Side-chain substitutions in a nanobody designed against a Pontibacter pyrophosphohydrolase

The target is a (deoxy)nucleoside triphosphate pyrophosphohydrolase from an unclassified Pontibacter: MIEVVAGIIQRSGMYLIARRAPGKSLAGFWEFPGGKLEAGETHEACLVRELKEELDLEVAVGAYIGESVFGEGENQVRLVAYAAHTKQEHITSTDHDQVRWVDIYEFGDYEFAPADMPIVKALLDRRIAIMEKLMNGLYN

The starting nanobody, numbered sequentially along its chain, is: QVQLQESGGGLVQAGGSLRLSCAASGNTDSIDAMGWYRQAPGKEREFVAGINSRRTEYADSVKGRFTISRDNAKNTVYLQMNSLKPEDTAVYYCAAFPILTEADYWGQGTQVTVSS

The predicted pose of the binder on its target:
Amino acid sequence: MIEVVAGIIQRSGMYLIARRAPGKSLAGFWEFPGGKLEAGETHEACLVRELKEELDLEVAVGAYIGESVFGEGENQVRLVAYAAHTKQEHITSTDHDQVRWVDIYEFGDYEFAPADMPIVKALLDRRIAIMEKLMNGLYN
Amino acid sequence: QVQLQESGGGLVQAGGSLRLSCAASGNTDSIDAMGWYRQAPGKEREFVAGINSRRTEYADSVKGRFTISRDNAKNTVYLQMNSLKPEDTAVYYCAAFPILTEADYWGQGTQVTVSS
Repeated sequence: MIEVVAGIIQRSGMYLIARRAPGKSLAGFWEFPGGKLEAGETHEACLVRELKEELDLEVAVGAYIGESVFGEGENQVRLVAYAAHTKQEHITSTDHDQVRWVDIYEFGDYEFAPADMPIVKALLDRRIAIMEKLMNGLYN
Repeated sequence: QVQLQESGGGLVQAGGSLRLSCAASGNTDSIDAMGWYRQAPGKEREFVAGINSRRTEYADSVKGRFTISRDNAKNTVYLQMNSLKPEDTAVYYCAAFPILTEADYWGQGTQVTVSS
């Protein structure tokens, strides 16, 4: 099992997603940025390190969002997602050929890596629940 | 942590207008939706208007009279209230609803009084 930590990076209601470069595994798929957990590393430390290495991005790590397990056997991947916050607008990447800030309702326009799809769904479900909470208060 | 501060309340004659503002500060990137609620004396707090990146929503009692808007650059949401009626008299609260945390945030409220 490979353990990967990913950042759900939000800025002004938009989410940072990145497309894997040609020559990488799953080239052309979109993902939430992150990387493999190293031995003895906390999830928070892993995310800070990976986002700095990959994107030159300084972040404050926030709440646990969710996790996904995909694949079988030795190739099984566990993706663990955390909220992350940055003030940086300009993003460069060593491992991605595109990096974009997107609205969550635009996620359907992007082909996400299979391990990321449960996280995409969880975020969409949360947005729906927020609107239901807001609207339920109206009719008391 | 998000802090919300309402302003723009006051006394106005029926038929008049007011514009409320709600300035958000702190970790505002986490906010997905914002809304206005009101509470008149002896009544329950009720939804007035809400806004997210896609749409706005209004209580039936204010449709056509009130308009919610948001300035993301200033982290501020507004409530333009036109054709005010005495029954609009209440304390108006701003609320913020983050997508990435469980906590909701509320302002301390601003008084709106509509005289007949």

Every structure and binding outcome described here comes from computation, not from experiment.

The first round combines D29N/S30D/D104G. In CDR1, D29 lies against target R11 and hydrogen-bonds to Q10 and S12, while binder S30 only grazes the target; in CDR3, D104 forms a salt bridge with target K133. The variant is a poorer predicted binder. N29 trades R11 and S12 for target H85, D30 makes a backbone hydrogen bond to Q10, and the salt bridge disappears. The losses in either loop could be responsible, and the starting sequence remains the working design.

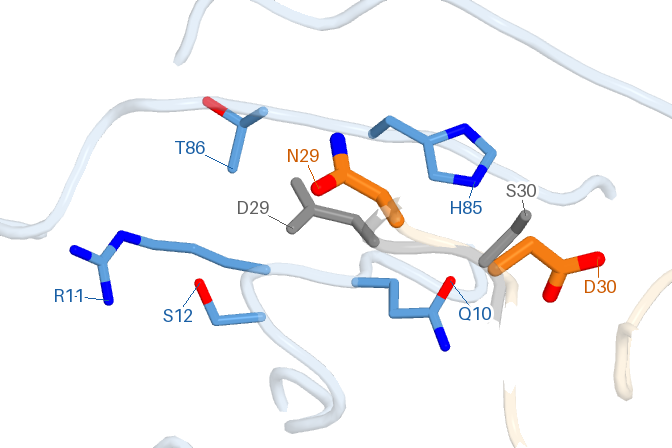
D29N/S30D near target Q10, R11, S12 and H85, with old side chains gray, new ones orange and target residues blue. Only one of the repeated predictions is pictured each time, with dashes for its possible hydrogen bonds; the text goes by what most predictions agree on, which may be fewer bonds.

D29S/D32W/D104W replaces the same two aspartates along with D32 of CDR1, which touches target I130 and pairs with the charge of R127. The combination is predicted to impair binding. W32 spreads over target I104, Y105, R127, I130 and M131, and W104 rests on K133, but both salt bridges are gone and S29 keeps only its backbone bond to Q10. The added nonpolar contact apparently does not repay the polar losses.

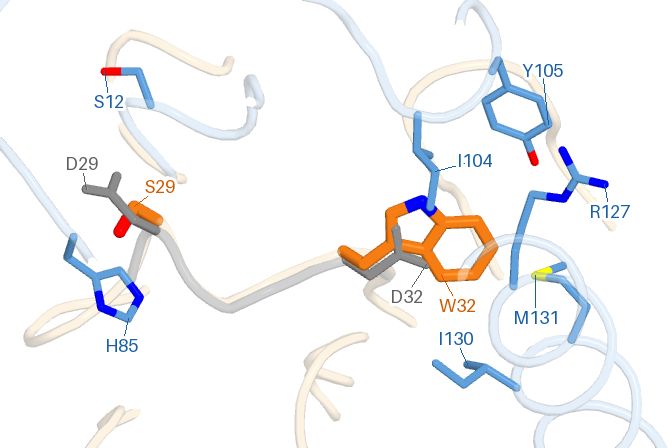
D29S/D32W beside target S12, I104, Y105, R127 and I130.

M34L alters a CDR1 residue in marginal contact with target L134. Predicted binding is essentially unchanged, and the substitution is not kept. Leucine is just as peripheral as methionine, which probably explains why the exchange matters so little.

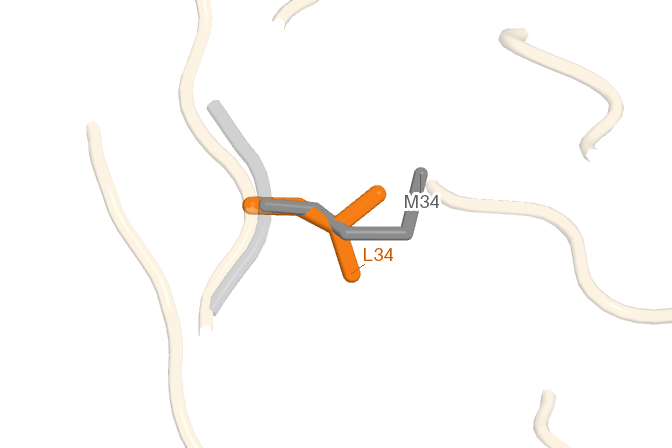
M34L, with no target residue near enough to be drawn.

D29R reverses the charge of the CDR1 aspartate beside target Q10, R11 and S12. This design comes out behind in the prediction. It cannot be placed reliably on the target, so its contacts are unknown, but repulsion between the new arginine and target R11 is a plausible cause.

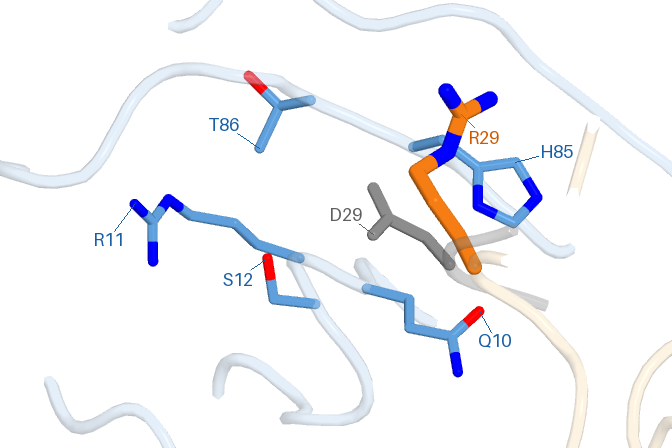
D29R with target Q10, R11, S12, H85 and T86.

The next round is N52I/P98M/L100H. N52 of CDR2 skims target Y105 and M131; in CDR3, P98 skims I130, and L100 sits on the target's strand residues I8, Q10, I65 and A83. The prediction is about level with the working design, which is retained. I52 gains packing against R127 and M131, H100 keeps only I65 and A83, and binder D32 picks up hydrogen bonds to target Q10 and Y15. Gains and losses may cancel.

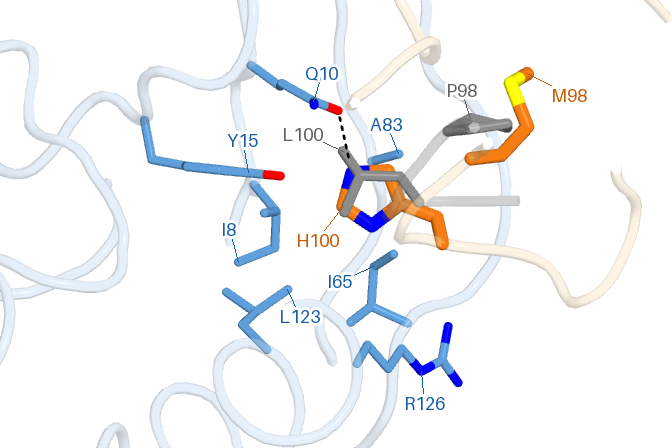
P98M/L100H near target I8, Q10, Y15, I65 and A83.

D29Q/F97W/D104L changes the aspartate beside target R11, the partner of target K133, and F97 of CDR3, whose ring lies on the helical target residues I130, K133 and L134. The result is expected to be a much weaker binder. No dependable arrangement of the complex emerges. Removing two acidic groups while enlarging the ring may disturb several attachment points at once.

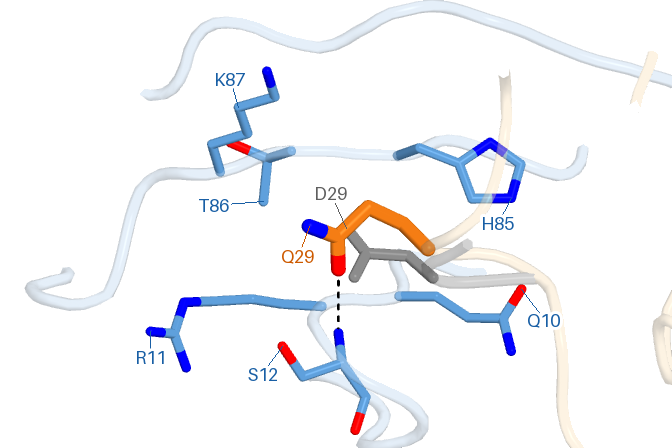
D29Q with target Q10, R11, S12, H85 and K87.

G50L/I99Y/L100K involves G50 of CDR2, at the fringe of target L134, and two CDR3 neighbours. I99 lies along target R126, R127 and I130, its backbone bonded to R126, while L100 covers the strands around I65. The variant is predicted to bind far worse, and its position on the target is uncertain. A charged lysine on a largely nonpolar patch is one likely difficulty, although crowding by either of the other new side chains could contribute.

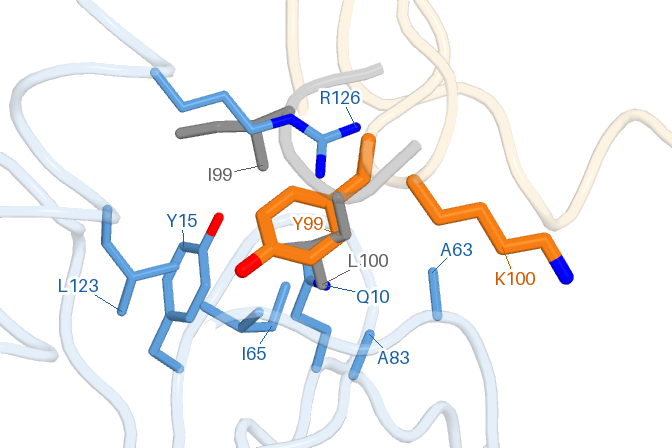
I99Y/L100K beside target Y15, I65, A83, L123 and R126.

D104G now appears alone, at the CDR3 aspartate that pairs with target K133. It is predicted to impair binding. Glycine makes no lasting contact, and new interactions of binder Y37 with target L134 and binder L100 with target R126 do not compensate. The salt bridge therefore seems useful, though glycine may also loosen the loop.

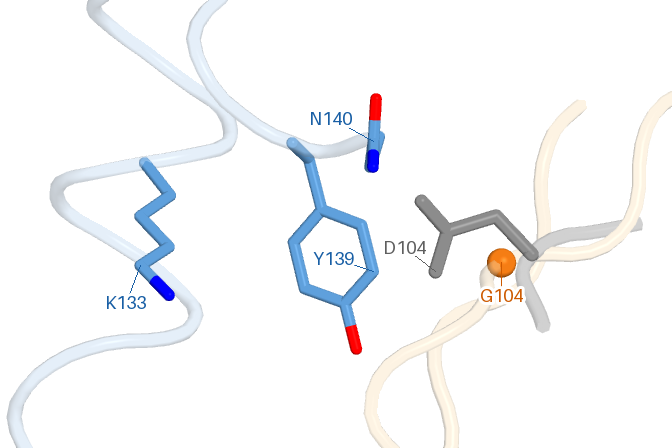
D104G near target K133, Y139 and N140.

I31T/S53T/L100V spans all three loops. I31 has no consistent target contact, S53 of CDR2 hydrogen-bonds to target D103 and R127, and L100 occupies the strand patch. The design is a poorer predicted binder. T31 remains out of contact, T53 loses both hydrogen bonds, and the shorter V100 no longer reaches I8. Threonine retains a hydroxyl, but its extra methyl may misalign it; the reduced reach of valine is an equally possible cause.

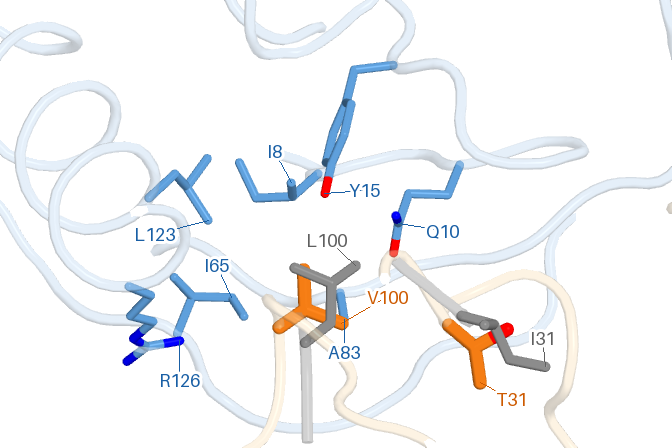
I31T/L100V with target I8, Q10, Y15, I65 and A83.

In S30T/R54K/P98T, the original S30 lightly touches target Q10 and H85, R54 of CDR2 rests on Y105, and P98 brushes I130. The combination is predicted to improve binding and becomes the working design. K54 stays on Y105 and both threonines remain peripheral, so their own contacts do not explain the gain. The loops may settle differently: binder I99 adds target I104 and L123, and D29 exchanges its backbone bond to target Q10 for one with G13.

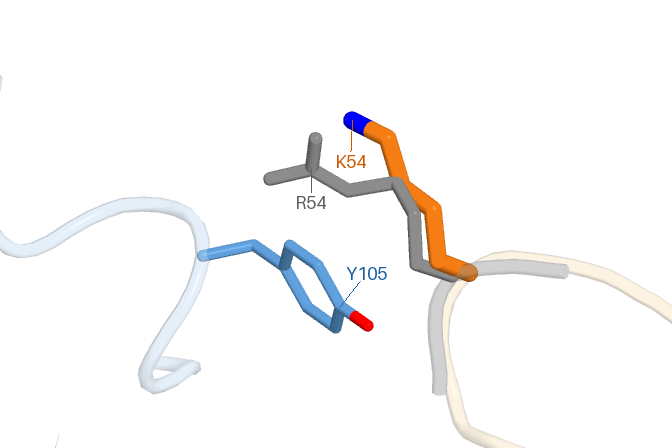
R54K beside target Y105.

D32I/E57G/L100S is made on this background. Here D32 hydrogen-bonds to target Q10 and Y15, E57 of CDR2 lies against M135, and L100 contacts I8, Q10, Y15 and I65 while its backbone bonds to R126. The variant comes out far behind in the prediction, with no trustworthy model of the complex. Isoleucine cannot supply the aspartate's hydrogen bonds, and glycine and serine offer little packing surface, so all three sites may suffer.

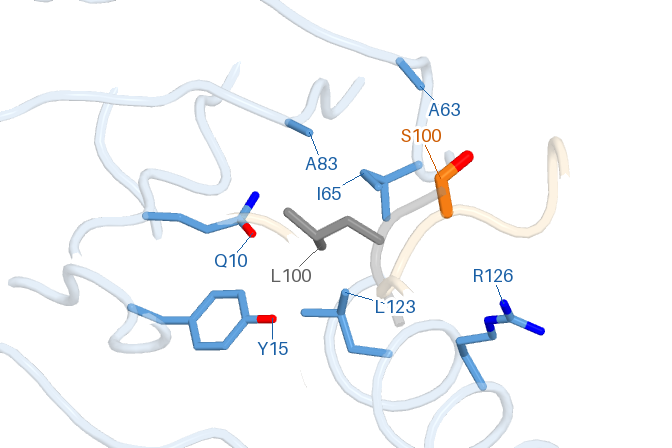
L100S near target Q10, Y15, I65, A83 and R126.

T30A/S53D/L100I changes the threonine at the edge of target Q10, the serine bonded to target D103, and the leucine on the strands. It is expected to be a much weaker binder. A30 stays peripheral, and I100 loses I8. D53 gains a salt bridge with target R127 but brings its negative charge close to D103. That repulsion probably outweighs the new pairing, although lost packing, including that of binder I99 on target I130, may share the blame.

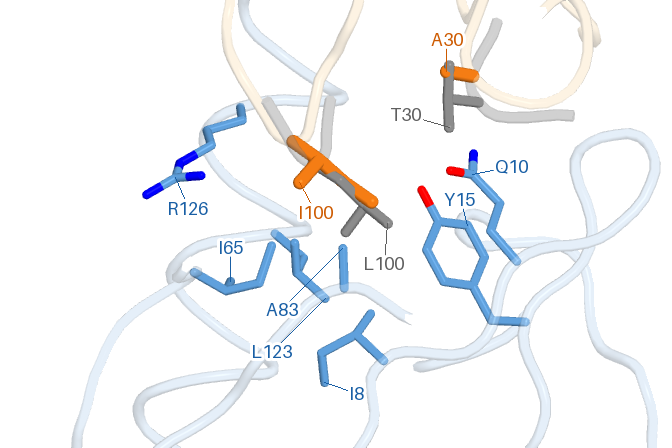
T30A/L100I with target I8, Q10, Y15, I65 and R126.

N52L replaces the CDR2 asparagine, which in the working design hydrogen-bonds to target Y105. The variant is a far better predicted binder, and the substitution is carried forward. L52 packs against both Y105 and M131, while binder S53 and R55 take over from K54 on Y105. An aromatic ring and a methionine form a nonpolar surface that plausibly favors leucine over an amide. Isoleucine also reached M131 earlier, but without packing on Y105, and its accompanying substitutions obscure its own effect.

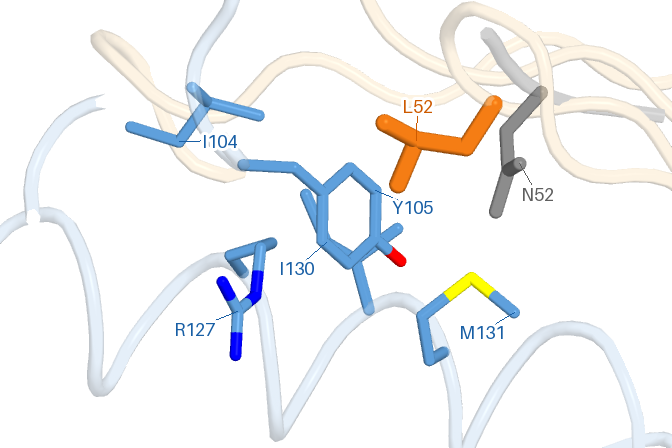
N52L among target I104, Y105, R127, I130 and M131.

T30L/E57T/I99P follows. T30 now touches target H85, E57 lies on M135, and I99 contacts I104, R126, R127 and I130. The design is predicted to bind far worse. L30 keeps H85, but T57 leaves M135, and the packing of P99 shrinks to I130. In CDR1, D29 and D32 also lose hydrogen bonds to target S12, Q10 and Y15. Reduced coverage of the helix and a displaced CDR1 could both matter.

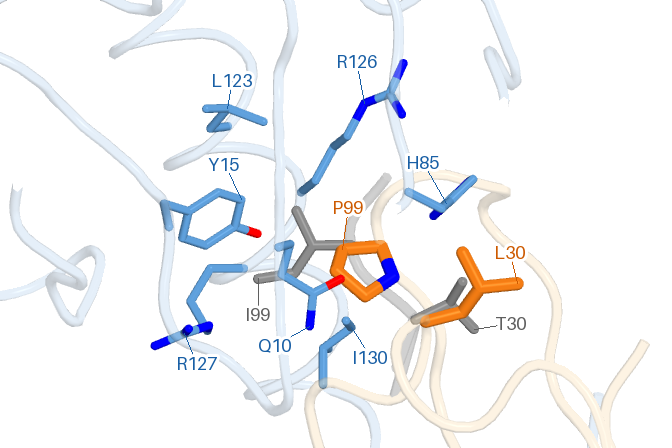
T30L/I99P near target Q10, H85, R126, R127 and I130.

D32I, on its own, changes the CDR1 partner of target Q10 and Y15. It is predicted to impair binding severely. I32 finds target I104 and I130, but both hydrogen bonds vanish, and binder L100 loses contact with target I8 and Y15. The aspartate thus appears both to satisfy polar target groups and to help seat CDR3, which nonpolar contact does not replace.

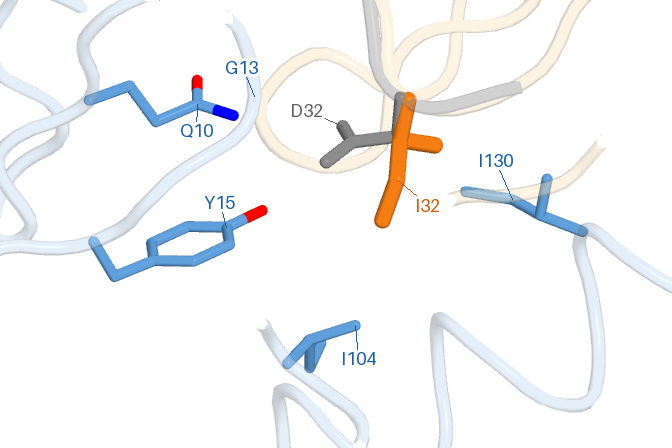
D32I with target Q10, G13, Y15, I104 and I130.

I31N/I51Y/L52Y alters two marginal residues, I31 near target Q10 and G13 and I51 near L134, together with the leucine on Y105 and M131. It comes out behind the working design in the prediction. N31 remains marginal and Y51 has no stable contact, while Y52 keeps both partners and adds L134. The contacts offer no clear explanation; the substitutions may instead affect the shape of the binder's own loops.

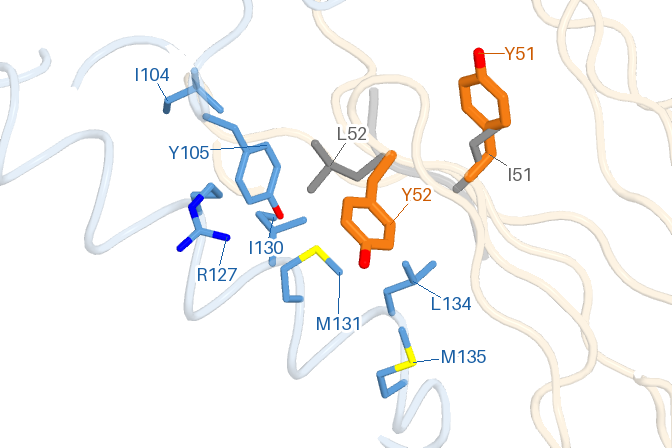
I51Y/L52Y beside target Y105, M131, L134 and M135.

D32G/G50L/D104E changes the aspartate bonded to target Q10 and Y15, the glycine bordering L134, and the aspartate paired with K133. This is a much poorer predicted binder. E104 preserves the salt bridge and L50 meets M131 and L134, but G32 contributes no contact. Framework F47 loses target L134 and binder F97 loses I130 and K133, while framework Y37 and R45 reach target Y139. The added bulk at position 50 may shift a binder already deprived of its D32 hydrogen bonds.

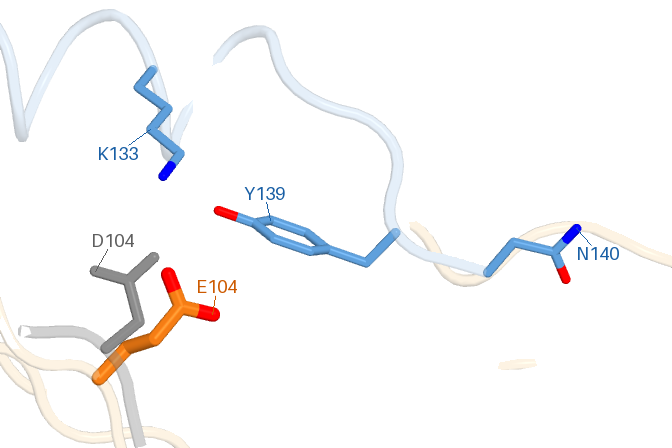
D104E near target K133, Y139 and N140.

The best design overall carries S30T/N52L/R54K/P98T, has a confidently modelled interface, and is predicted to bind far better than the starting nanobody: QVQLQESGGGLVQAGGSLRLSCAASGNTDTIDAMGWYRQAPGKEREFVAGILSKRTEYADSVKGRFTISRDNAKNTVYLQMNSLKPEDTAVYYCAAFTILTEADYWGQGTQVTVSS

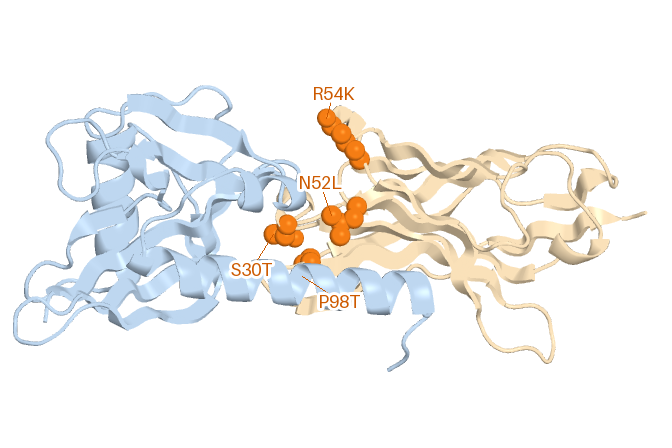
The final complex, with the target pale blue, the binder pale orange and the side chains that differ from the start as orange spheres.

The predictions favor a binder that covers the target's helices and adjoining strands with nonpolar side chains of suitable size. Leucine at position 52, against target Y105 and M131, is the one improvement traced to a single substitution. In CDR3, F97 and I99 lie along the helix from R126 to L134, and L100 reaches the strand patch of I8, Y15, I65 and A83. Framework Y37 and F47, with E57 of CDR2, cover the region of target L134 and M135. Support for keeping F97, I99, L100 and E57 comes from contacts and combined substitutions, and T30, K54 and T98 are favored only as a group.

Around this core, the predictions favor short polar side chains: aspartate at 32 for target Q10 and Y15, aspartate at 29 near R11, S12 and K87, an acidic group at 104 for K133, and, less certainly, serine at 53 for D103. They disfavor a positive charge at 29, a nonpolar residue at 32 and removal of the acid at 104. With the caution due to combined substitutions, they also argue against an acid at 53, a bulky residue at 50, proline at 99, and a small or charged side chain at 100.